# Antibody Fv mutations against an Acinetobacter Arm DNA-binding domain-containing protein

The target is an Arm DNA-binding domain-containing protein from Acinetobacter.

Target sequence: MSLTEIKVRQAHCKEKTCFLSDEDGLSLKIEPNGRKSWSYRYTDPKTKKRRRIQLGLYPDLSLKKARQVRDDFRDNNFCFEKET

Starting Fv, numbered sequentially along each chain: VH: QVQLQQSDAELVKPGASVKISCKASGYNSTKANMHWVKQKPEQGLEWIGYINIKKGTAKYNEKFKGKATLTADKSSSTAYMQLNSLTSEDSAVYFCKMNSYDYWGQGTTLTVSS VL: DIVMTQSQKFMSTSLGNRVSVTCKASQNVDFMVAWFQQKPGQSPKTLIYSASNAASGVPDRFTGSGSGTDFTLTINNVQSEDLAEYFCQQYLFKPETFGGGTKLEIK

Structure prediction before any mutation:
């Protein structure tokens, strides 16, 4: 299920945009023109809605760096529960 | 609601160390991170790092590695920041802050003076 | 490190006016921007998170907008208690970084 550097480099989608999953909400978005970018999905702790953010383009943002950004965001994506 | 109470202002000599505390009350989460921020008028706000109070794991801005050491006492919900080898450049107001954008402490003024 | 630029260091306005404070990131930070208010002698207070979400207890006259690199805090119907410094922060990438601040004066 986890991505590798080789899999990221060699990934291709023919007809329409596809996603290759890593772990913990990180995926590689691949467009038919060959453009690759990192996508991260998470649950907003205040609204409880699923959200998606774009972390940057491959190879400018490597698999290792994209994972670091995901982990840093996960460490800080927390809100206190409402006090009732 | 969450309240962050920091320790009192400090006046210290160059070369000394200081330990600033930040006690959190009104929160109930194992995932909370206590962040530390330095404020100087001419240099603005600088992020120092954070510590997870329950786990004791910390992450630092590279600029502050060796200068700052973050610790926590989970039983008292208190985070600490120790600043070492103090110089006049360390004179600032230091804030604790719960997570990236939640609550701020009242600030602790550190004055390093000969 | 990502630079957050607030091009206006000072702004002056009158009660009841609308004012906009801008913040520009040196690279894409998506929606991960917060806005803080700091009154003289006080600690910062969070106004906006995720670019446009008001924090609890923040008056409706404070709104945030933008995404990517360009962000705006808008204060409608400026009140006397809005005399403060306002700064943005990005929190997508580490180290987290802050804008230089914009001081709002009220005539």
């Amino acid at each position: 299920m986890s991505l590798t550097e080789i899999k990221v480099r060699q990934a291709h989608c023919k007809e329409k945009t596809c996603f290759l999953s890593d772990e913990d909400g990180l995926s590689l978005k691949i467009e038919p023109n060959g453009r690759k970018s990192w996508s991260y999905r998470y649950t907003d702790p205040k609204t409880k809605k699923r959200r998606r953010i774009q972390l940057g383009l491959y190879p400018d943002l490597s698999l290792k760096k994209a994972r670091q950004v995901r982990d840093d965001f996960r460490d800080n994506n927390f809100c206190f529960e409402k006090e009732t | 609601q969450v309240q962050l109470q920091q320790s009192d202002a400090e006046l210290v000599k160059p070369g000394a160390s200081v330990k600033i505390s930040c006690k959190a009350s009104g929160y109930n989460s194992t995932k909370a991170n206590m962040h530390w921020v330095k404020q100087k008028p001419e240099q603005g706000l600088e992020w120092i790092g954070y510590i997870n109070i329950k786990k004791g794991t910390a992450k630092y801005n590279e600029k502050f590695k060796g200068k700052a050491t973050l610790t926590a006492d989970k039983s008292s919900s208190t985070a600490y920041m120790q600043l070492n080898s103090l110089t006049s450049e360390d004179s600032a107001v230091y804030f604790c802050k719960m997570n990236s954008y939640d609550y701020w402490g009242q600030g602790t003024t550190l004055t390093v003076s000969s | 490190d990502i630079v957050m630029t607030q091009s206006q260091k000072f702004m002056s306005t009158s009660l009841g006016n609308r004012v906009s404070v801008t913040c520009k990131a040196s690279q894409n930070v998506d929606f991960m921007v917060a806005w803080f208010q700091q009154k003289p002698g006080q600690s910062p207070k969070t106004l906006i998170y995720s670019a446009s979400n008001a924090a609890s207890g923040v008056p409706d006259r404070f709104t945030g907008s933008g995404s990517g690199t360009d962000f705006t805090l808008t204060i409608n119907n400026v009140q006397s208690e809005d005399l403060a410094e306002y700064f943005c922060q990005q929190y997508l990438f580490k180290p987290e970084t802050f804008g230089g601040g914009t001081k709002l004066e009220i005539k």

All structures and binding effects here are computed by a model, not measured.

## The loops around target D75, N76 and F80

Candidate 1 is heavy-chain N33K, replacing a CDR-H1 asparagine that hydrogen-bonds to the backbone of target D75. The predicted verdict is strongly destabilizing for binding. No reliable pose emerges, but lysine may be too long to preserve that bond.

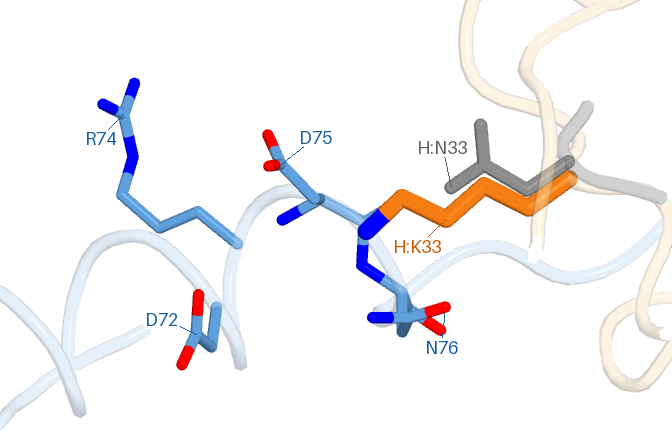
Heavy-chain N33K overlaid on the baseline pose near target D75 and N76, with the old side chain gray, the new one orange and target residues blue. In every panel, a dashed line is a polar contact in that particular model; the text counts only contacts that most of the models share.

Candidate 2 combines heavy-chain Y27R, A32R and Y101N with light-chain L92E. Y27 and A32 have no steady contacts, Y101 grazes target K46 and F78, and L92 grazes target I53, L55, V69 and F73. Following these mutations, the Fv is predicted to bind far more weakly. Its placement is uncertain, and a charge beside that hydrophobic patch is only one possible cause.

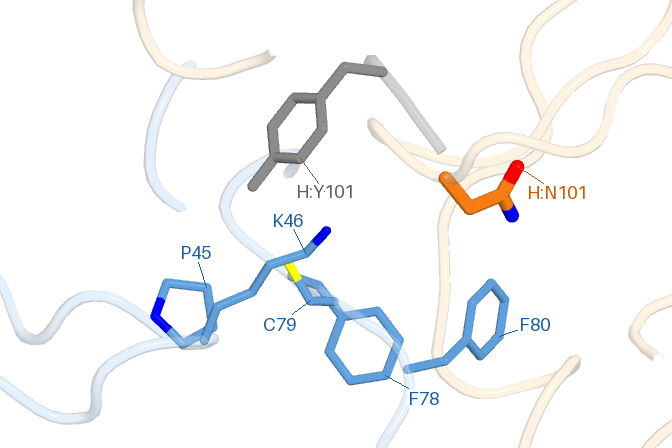
Heavy-chain Y101N overlaid on the baseline pose near target K46, F78 and F80.

Candidate 3 pairs light-chain L92V and E96L in CDR-L3, where L92 skims the hydrophobic patch and E96 just reaches target N76. With this pair, the modelled association seems to deteriorate. The complex cannot be placed reliably; valine's shorter reach or leucine's inability to hydrogen-bond could contribute.

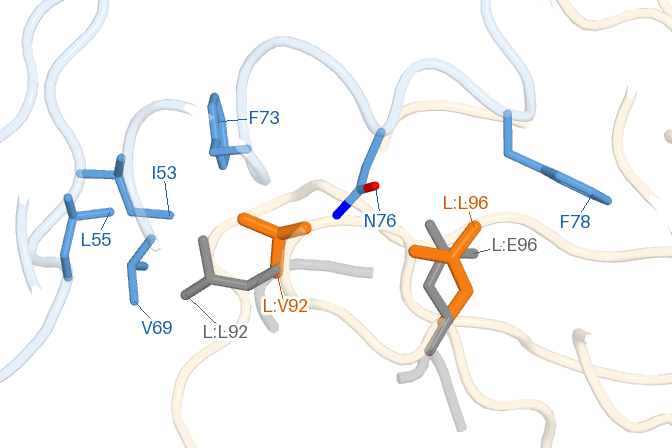
Light-chain L92V and E96L with target L55, V69, F73 and N76.

Candidate 4 makes heavy-chain Y50F and N99I. Y50 rests against target N76, while N99 lightly touches target N76 and F80. The computed verdict is destabilizing for binding. There is no dependable pose, though both mutations remove polar groups near the target asparagine, which may matter.

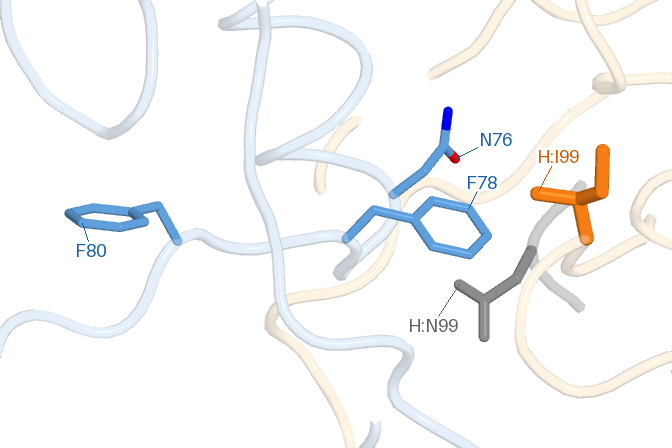
Heavy-chain N99I beside target N76, F78 and F80.

Candidate 5 changes only that lightly engaged CDR-H3 asparagine, as heavy-chain N99Y. Following this mutation, the Fv is expected to bind more weakly, so the starting design remains the baseline. The model settles on no clear pose. Tyrosine, like isoleucine, may be too bulky or hydrophobic here.

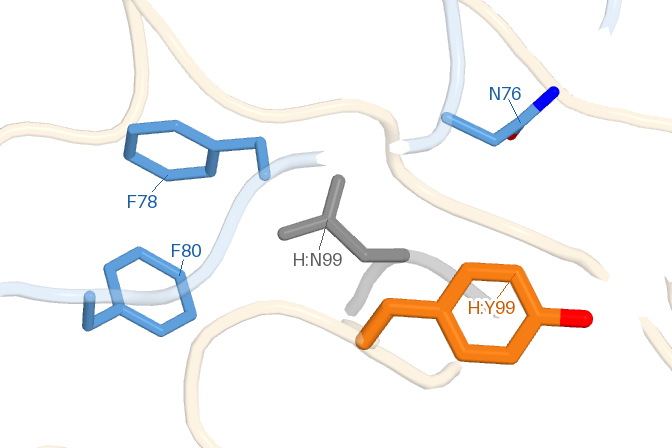
Heavy-chain N99Y overlaid on the baseline pose near target N76, F78 and F80.

Candidate 6 is light-chain E96Y, replacing the glutamate that grazes target N76. With E96Y, the modelled association seems to improve, and the mutation enters the baseline. Tyrosine hydrogen-bonds to target N76, probably helped by its longer reach. The pose also shifts: light-chain K94 gains a salt bridge to target D72, while heavy-chain K59 stops packing against that aspartate.

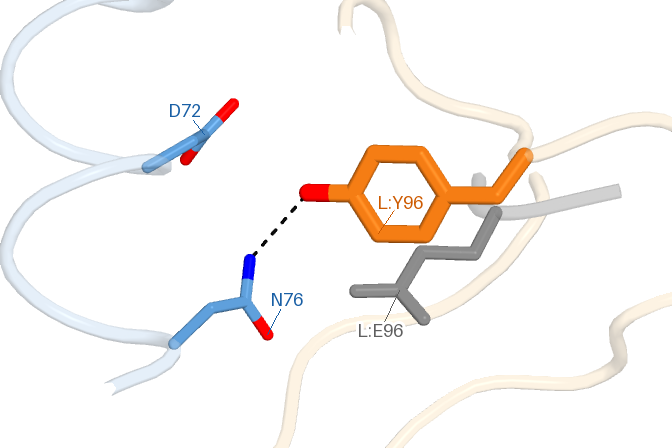
Light-chain E96Y with target D72 and N76.

## CDR-L1, CDR-L2 and the target strand at R51 to Q54

Candidate 7 makes light-chain D30Y and F31T. D30 lies against target I53 and hydrogen-bonds to the backbone of target Q54, while F31 covers target R51 and I53. The pair is predicted to be strongly destabilizing for binding. No trustworthy pose results; losing the backbone bond, the hydrophobic cover or both could be responsible.

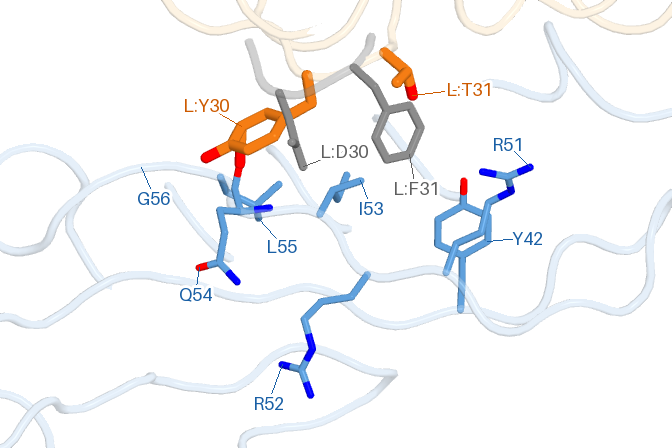
Light-chain D30Y and F31T along target R51, I53 and Q54.

Candidate 8 combines heavy-chain K54S with light-chain M32I, Y91E and K94L. K54 has no steady partner, M32 contacts target I53 and F73, Y91 contacts target F78, and K94 salt-bridges to target D72. Following these mutations, the Fv is predicted to bind about as strongly as before, and none is kept. In a shifted pose, I32 retains both contacts, E91 only brushes target F73, and L94 touches target D72 without the salt bridge. The lost interactions may be dispensable, or the effects may cancel.

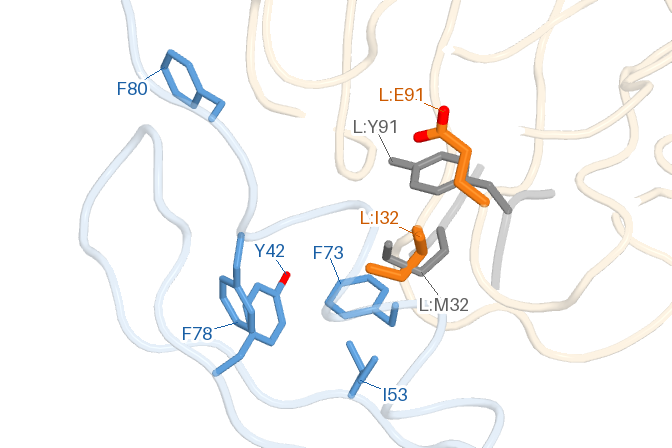
Light-chain M32I and Y91E among target I53, F73 and F78.

Candidate 9 pairs light-chain M32I and N53D. M32 sits on target I53 and F73, and N53 in CDR-L2 has no steady contact. With this pair, the computed association seems to improve greatly, and both join the baseline. I32 keeps the same partners, while D53 forms a salt bridge to target R51 despite the like charge of nearby target D44. Light-chain Y91 gains packing against target F73, and heavy-chain Y50 loses it against target D75. The salt bridge is a plausible contributor, but neither mutation is tested alone.

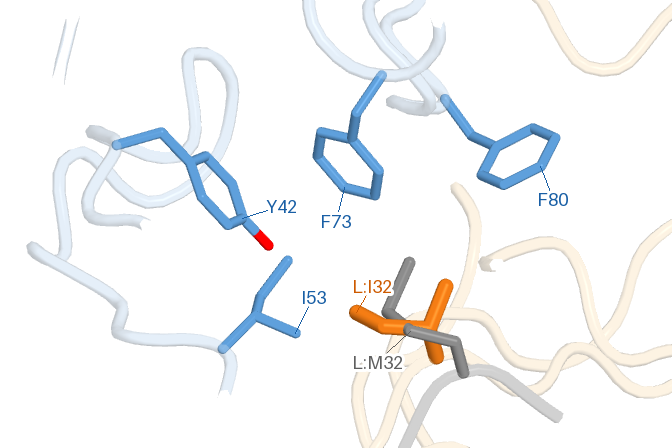
Light-chain M32I with target Y42, I53 and F73.

Candidate 10 makes heavy-chain N28T and A32V with light-chain F31I and Y91Q. N28 grazes target E83, A32 has no steady contact, F31 covers target R51 and I53, and Y91 meets target F73. The predicted verdict is stabilizing for binding, and all four are carried forward.

Here I31 keeps its partners, V32 brushes target C79, and T28 and Q91 make no lasting contact. Heavy-chain N33 gains packing against target D75, and light-chain L92 moves from target I53 onto L55 and V69. The benefit may come from this resettling of neighbours, with no single mutation identifiable as the cause.

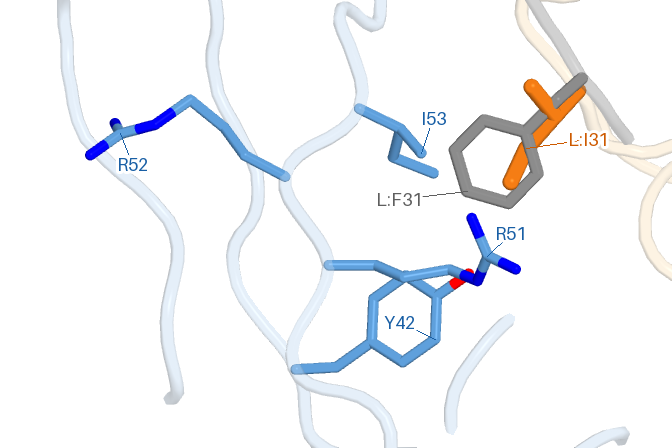
Light-chain F31I against target R51 and I53.

## CDR-H3 and CDR-L3 at the hydrophobic surfaces

Candidate 11 is heavy-chain Y101H, replacing a ring that now leans on target F80. Following this mutation, predicted binding is about as strong as before, and the baseline keeps tyrosine. Histidine only grazes target K46, suggesting that this particular contact with target F80 is not essential.

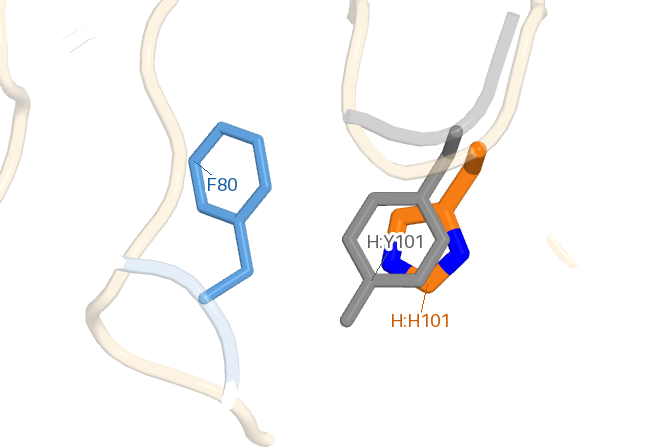
Heavy-chain Y101H beside target F80.

Candidate 12 introduces light-chain S50W and L92Y. S50 just reaches target Y42, and L92 nestles against target L55 and V69. With these mutations, the modelled association seems to deteriorate sharply. W50 contacts target Y42, R51 and I53, while Y92 hydrogen-bonds to the backbone of target Q54 and L55 but leaves V69. Among other shifts, light-chain F93 loses target L55 and heavy-chain N33 loses its bond to target N76. The new contacts apparently do not repay the disruption.

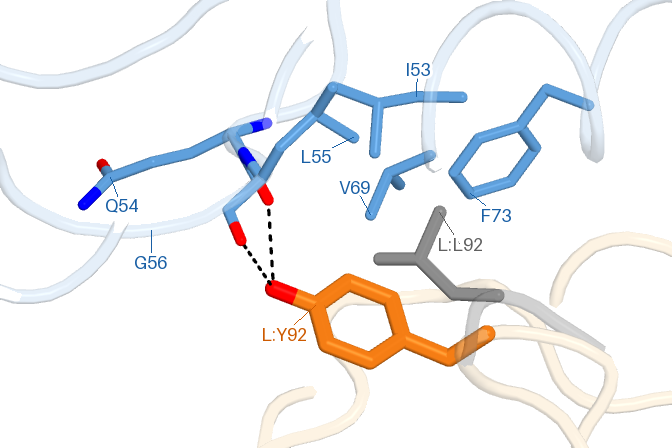
Light-chain L92Y with target Q54, L55 and V69.

Candidate 13 is light-chain L92R alone, replacing the same leucine on target L55 and V69. The computed verdict is strongly destabilizing for binding. Arginine also bonds to the backbone of target Q54 and L55 and gives up V69. Light-chain F93 loses target L55 and V69, and light-chain K94 stops packing against target D72. Leucine's fit probably helps seat the whole loop.

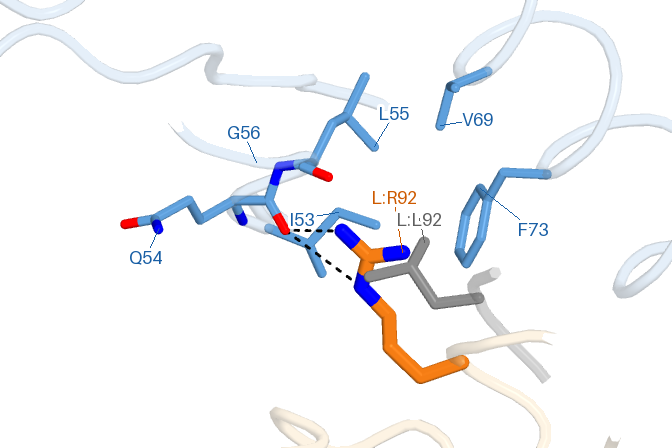
Light-chain L92R with target Q54, L55 and V69.

## The polar contacts and their neighbours

Candidate 14 combines heavy-chain Y50L and Y101P with light-chain D53E and L92I. Y50 hydrogen-bonds to target D72, Y101 meets target F80, D53 now bridges to target K49 and R51, and L92 contacts target L55 and V69. Following these mutations, the Fv is predicted to bind more weakly. E53 keeps both salt bridges and avoids target D44, but L50 and I92 make only glancing contacts and P101 has no steady one. Those losses may outweigh any relief from repulsion.

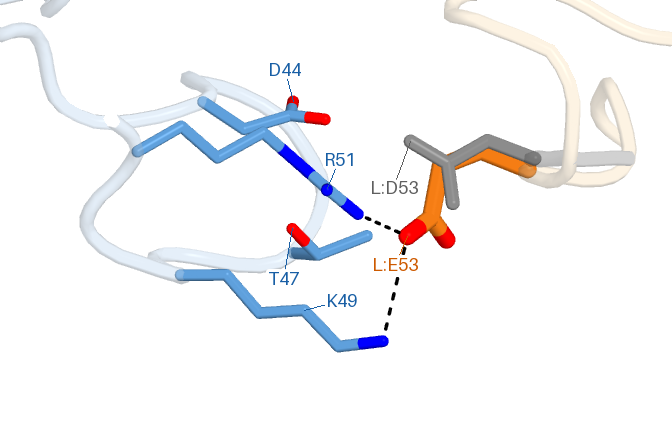
Light-chain D53E among target D44, K49 and R51.

Candidate 15 makes heavy-chain S100E with light-chain D30E, Y49V and L92R. S100 touches target F80, D30 engages target I53 and Q54, framework Y49 lies against target K46, and L92 contacts target L55 and V69. With this set, the computed association seems to deteriorate greatly. E100 hydrogen-bonds to target N77, E30 keeps its backbone bond, and V49 scarcely reaches target K46. R92 again unsettles its neighbours and, given its effect alone, could account for the drop.

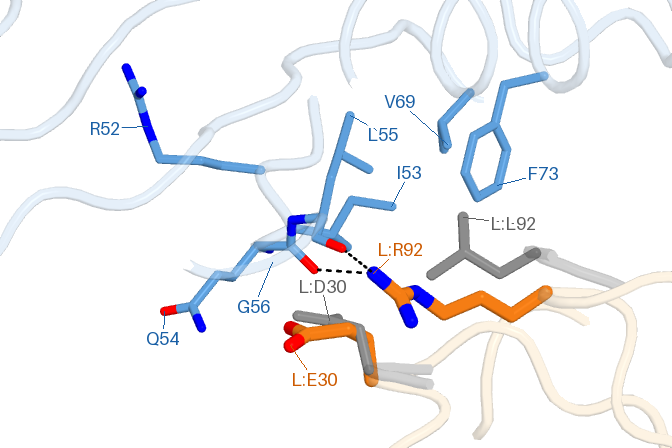
Light-chain L92R and D30E near target I53, Q54, L55 and V69.

Candidate 16 combines heavy-chain I53L, at a position without steady contact, with light-chain I31F, D53E and Y96R. I31 covers target R51 and I53, D53 pairs with target K49 and R51, and Y96 bonds to target N76. The set is predicted to be strongly destabilizing for binding. F31 and E53 keep those partners, but R96 touches target N76 without a hydrogen bond. Light-chain L92 also loses target L55 and V69, and heavy-chain N33 stops packing against target D75. Any of these losses could contribute.

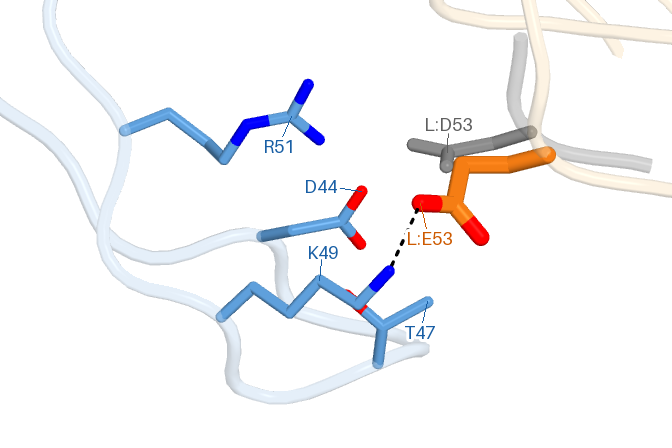
Light-chain D53E with target D44, T47, K49 and R51.

## CDR-H2 and CDR-L1

Candidate 17 is heavy-chain N52T, at a CDR-H2 position with no lasting target contact. Following this mutation, the Fv is expected to bind about as strongly as before, and the baseline stands. Threonine likewise has no steady partner, which probably explains the tolerance, although heavy-chain Y50 gains packing against target D75.

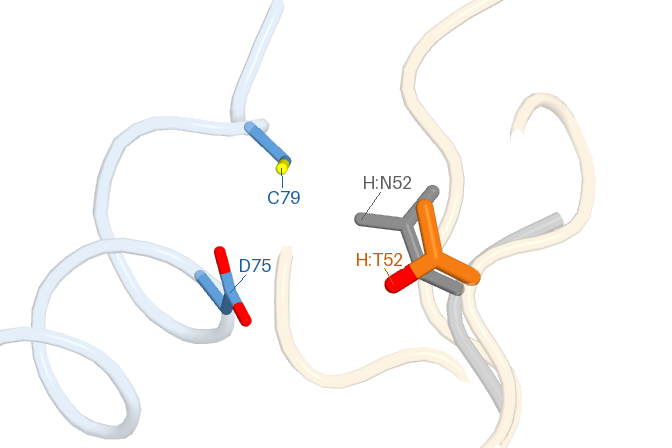
Heavy-chain N52T near target D75 and C79.

Candidate 18 pairs light-chain I31F and I32P. Both isoleucines touch target I53, with I31 also on target R51 and I32 on target F73. With this pair, the modelled association seems to deteriorate. Those contacts persist and F31 adds target Y42 and R52, while heavy-chain N33 loses packing against target D75. The contacts do not clearly explain the result; proline may strain the loop.

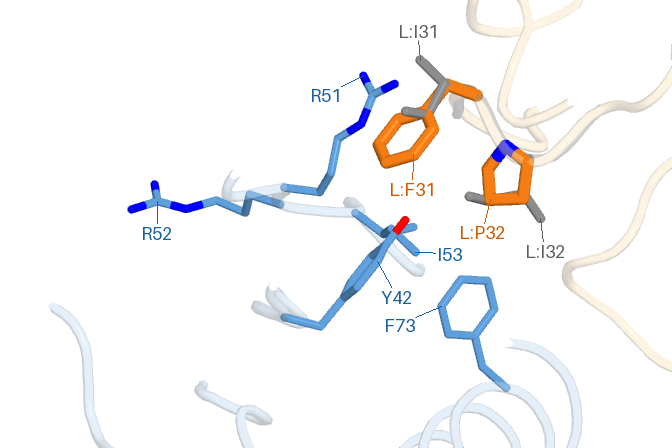
Light-chain I31F and I32P with target Y42, R51, I53 and F73.

## The whole interface

The best design is candidate 10, predicted to bind far better than the start and modelled in a confident pose. It carries heavy-chain N28T and A32V with light-chain F31I, M32I, N53D, Y91Q and E96Y.

Final Fv: VH: QVQLQQSDAELVKPGASVKISCKASGYTSTKVNMHWVKQKPEQGLEWIGYINIKKGTAKYNEKFKGKATLTADKSSSTAYMQLNSLTSEDSAVYFCKMNSYDYWGQGTTLTVSS VL: DIVMTQSQKFMSTSLGNRVSVTCKASQNVDIIVAWFQQKPGQSPKTLIYSASDAASGVPDRFTGSGSGTDFTLTINNVQSEDLAEYFCQQQLFKPYTFGGGTKLEIK

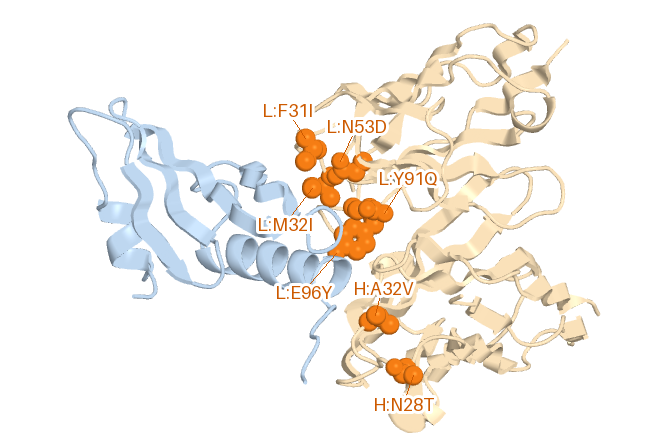
The final complex, with the target pale blue, the binder pale orange and side chains that differ from the start as orange spheres.

The predictions favor hydrophobic cover over target I53, L55, V69 and F73, supplied by light-chain I31, I32, L92 and F93. Beside it, they favor hydrogen bonds to target N76 from light-chain Y96 and heavy-chain N33 and H35. Short polar side chains reach the target backbone: heavy-chain N33 at D75 and light-chain D30 at Q54.

Complementary charges complete the favored interface, with light-chain D53 facing target K49 and R51, heavy-chain D102 facing target K46, and heavy-chain K59 and light-chain K94 facing target D72. Heavy-chain positions 52 and 101 tolerate threonine and histidine, respectively.

The predictions disfavor lysine at heavy-chain 33, tyrosine at heavy-chain 99 and arginine at light-chain 92, each tested alone. Every candidate that replaces light-chain L92 fares worse, even when it adds hydrogen bonds, so the modelled preference is to keep that leucine seated on target L55 and V69.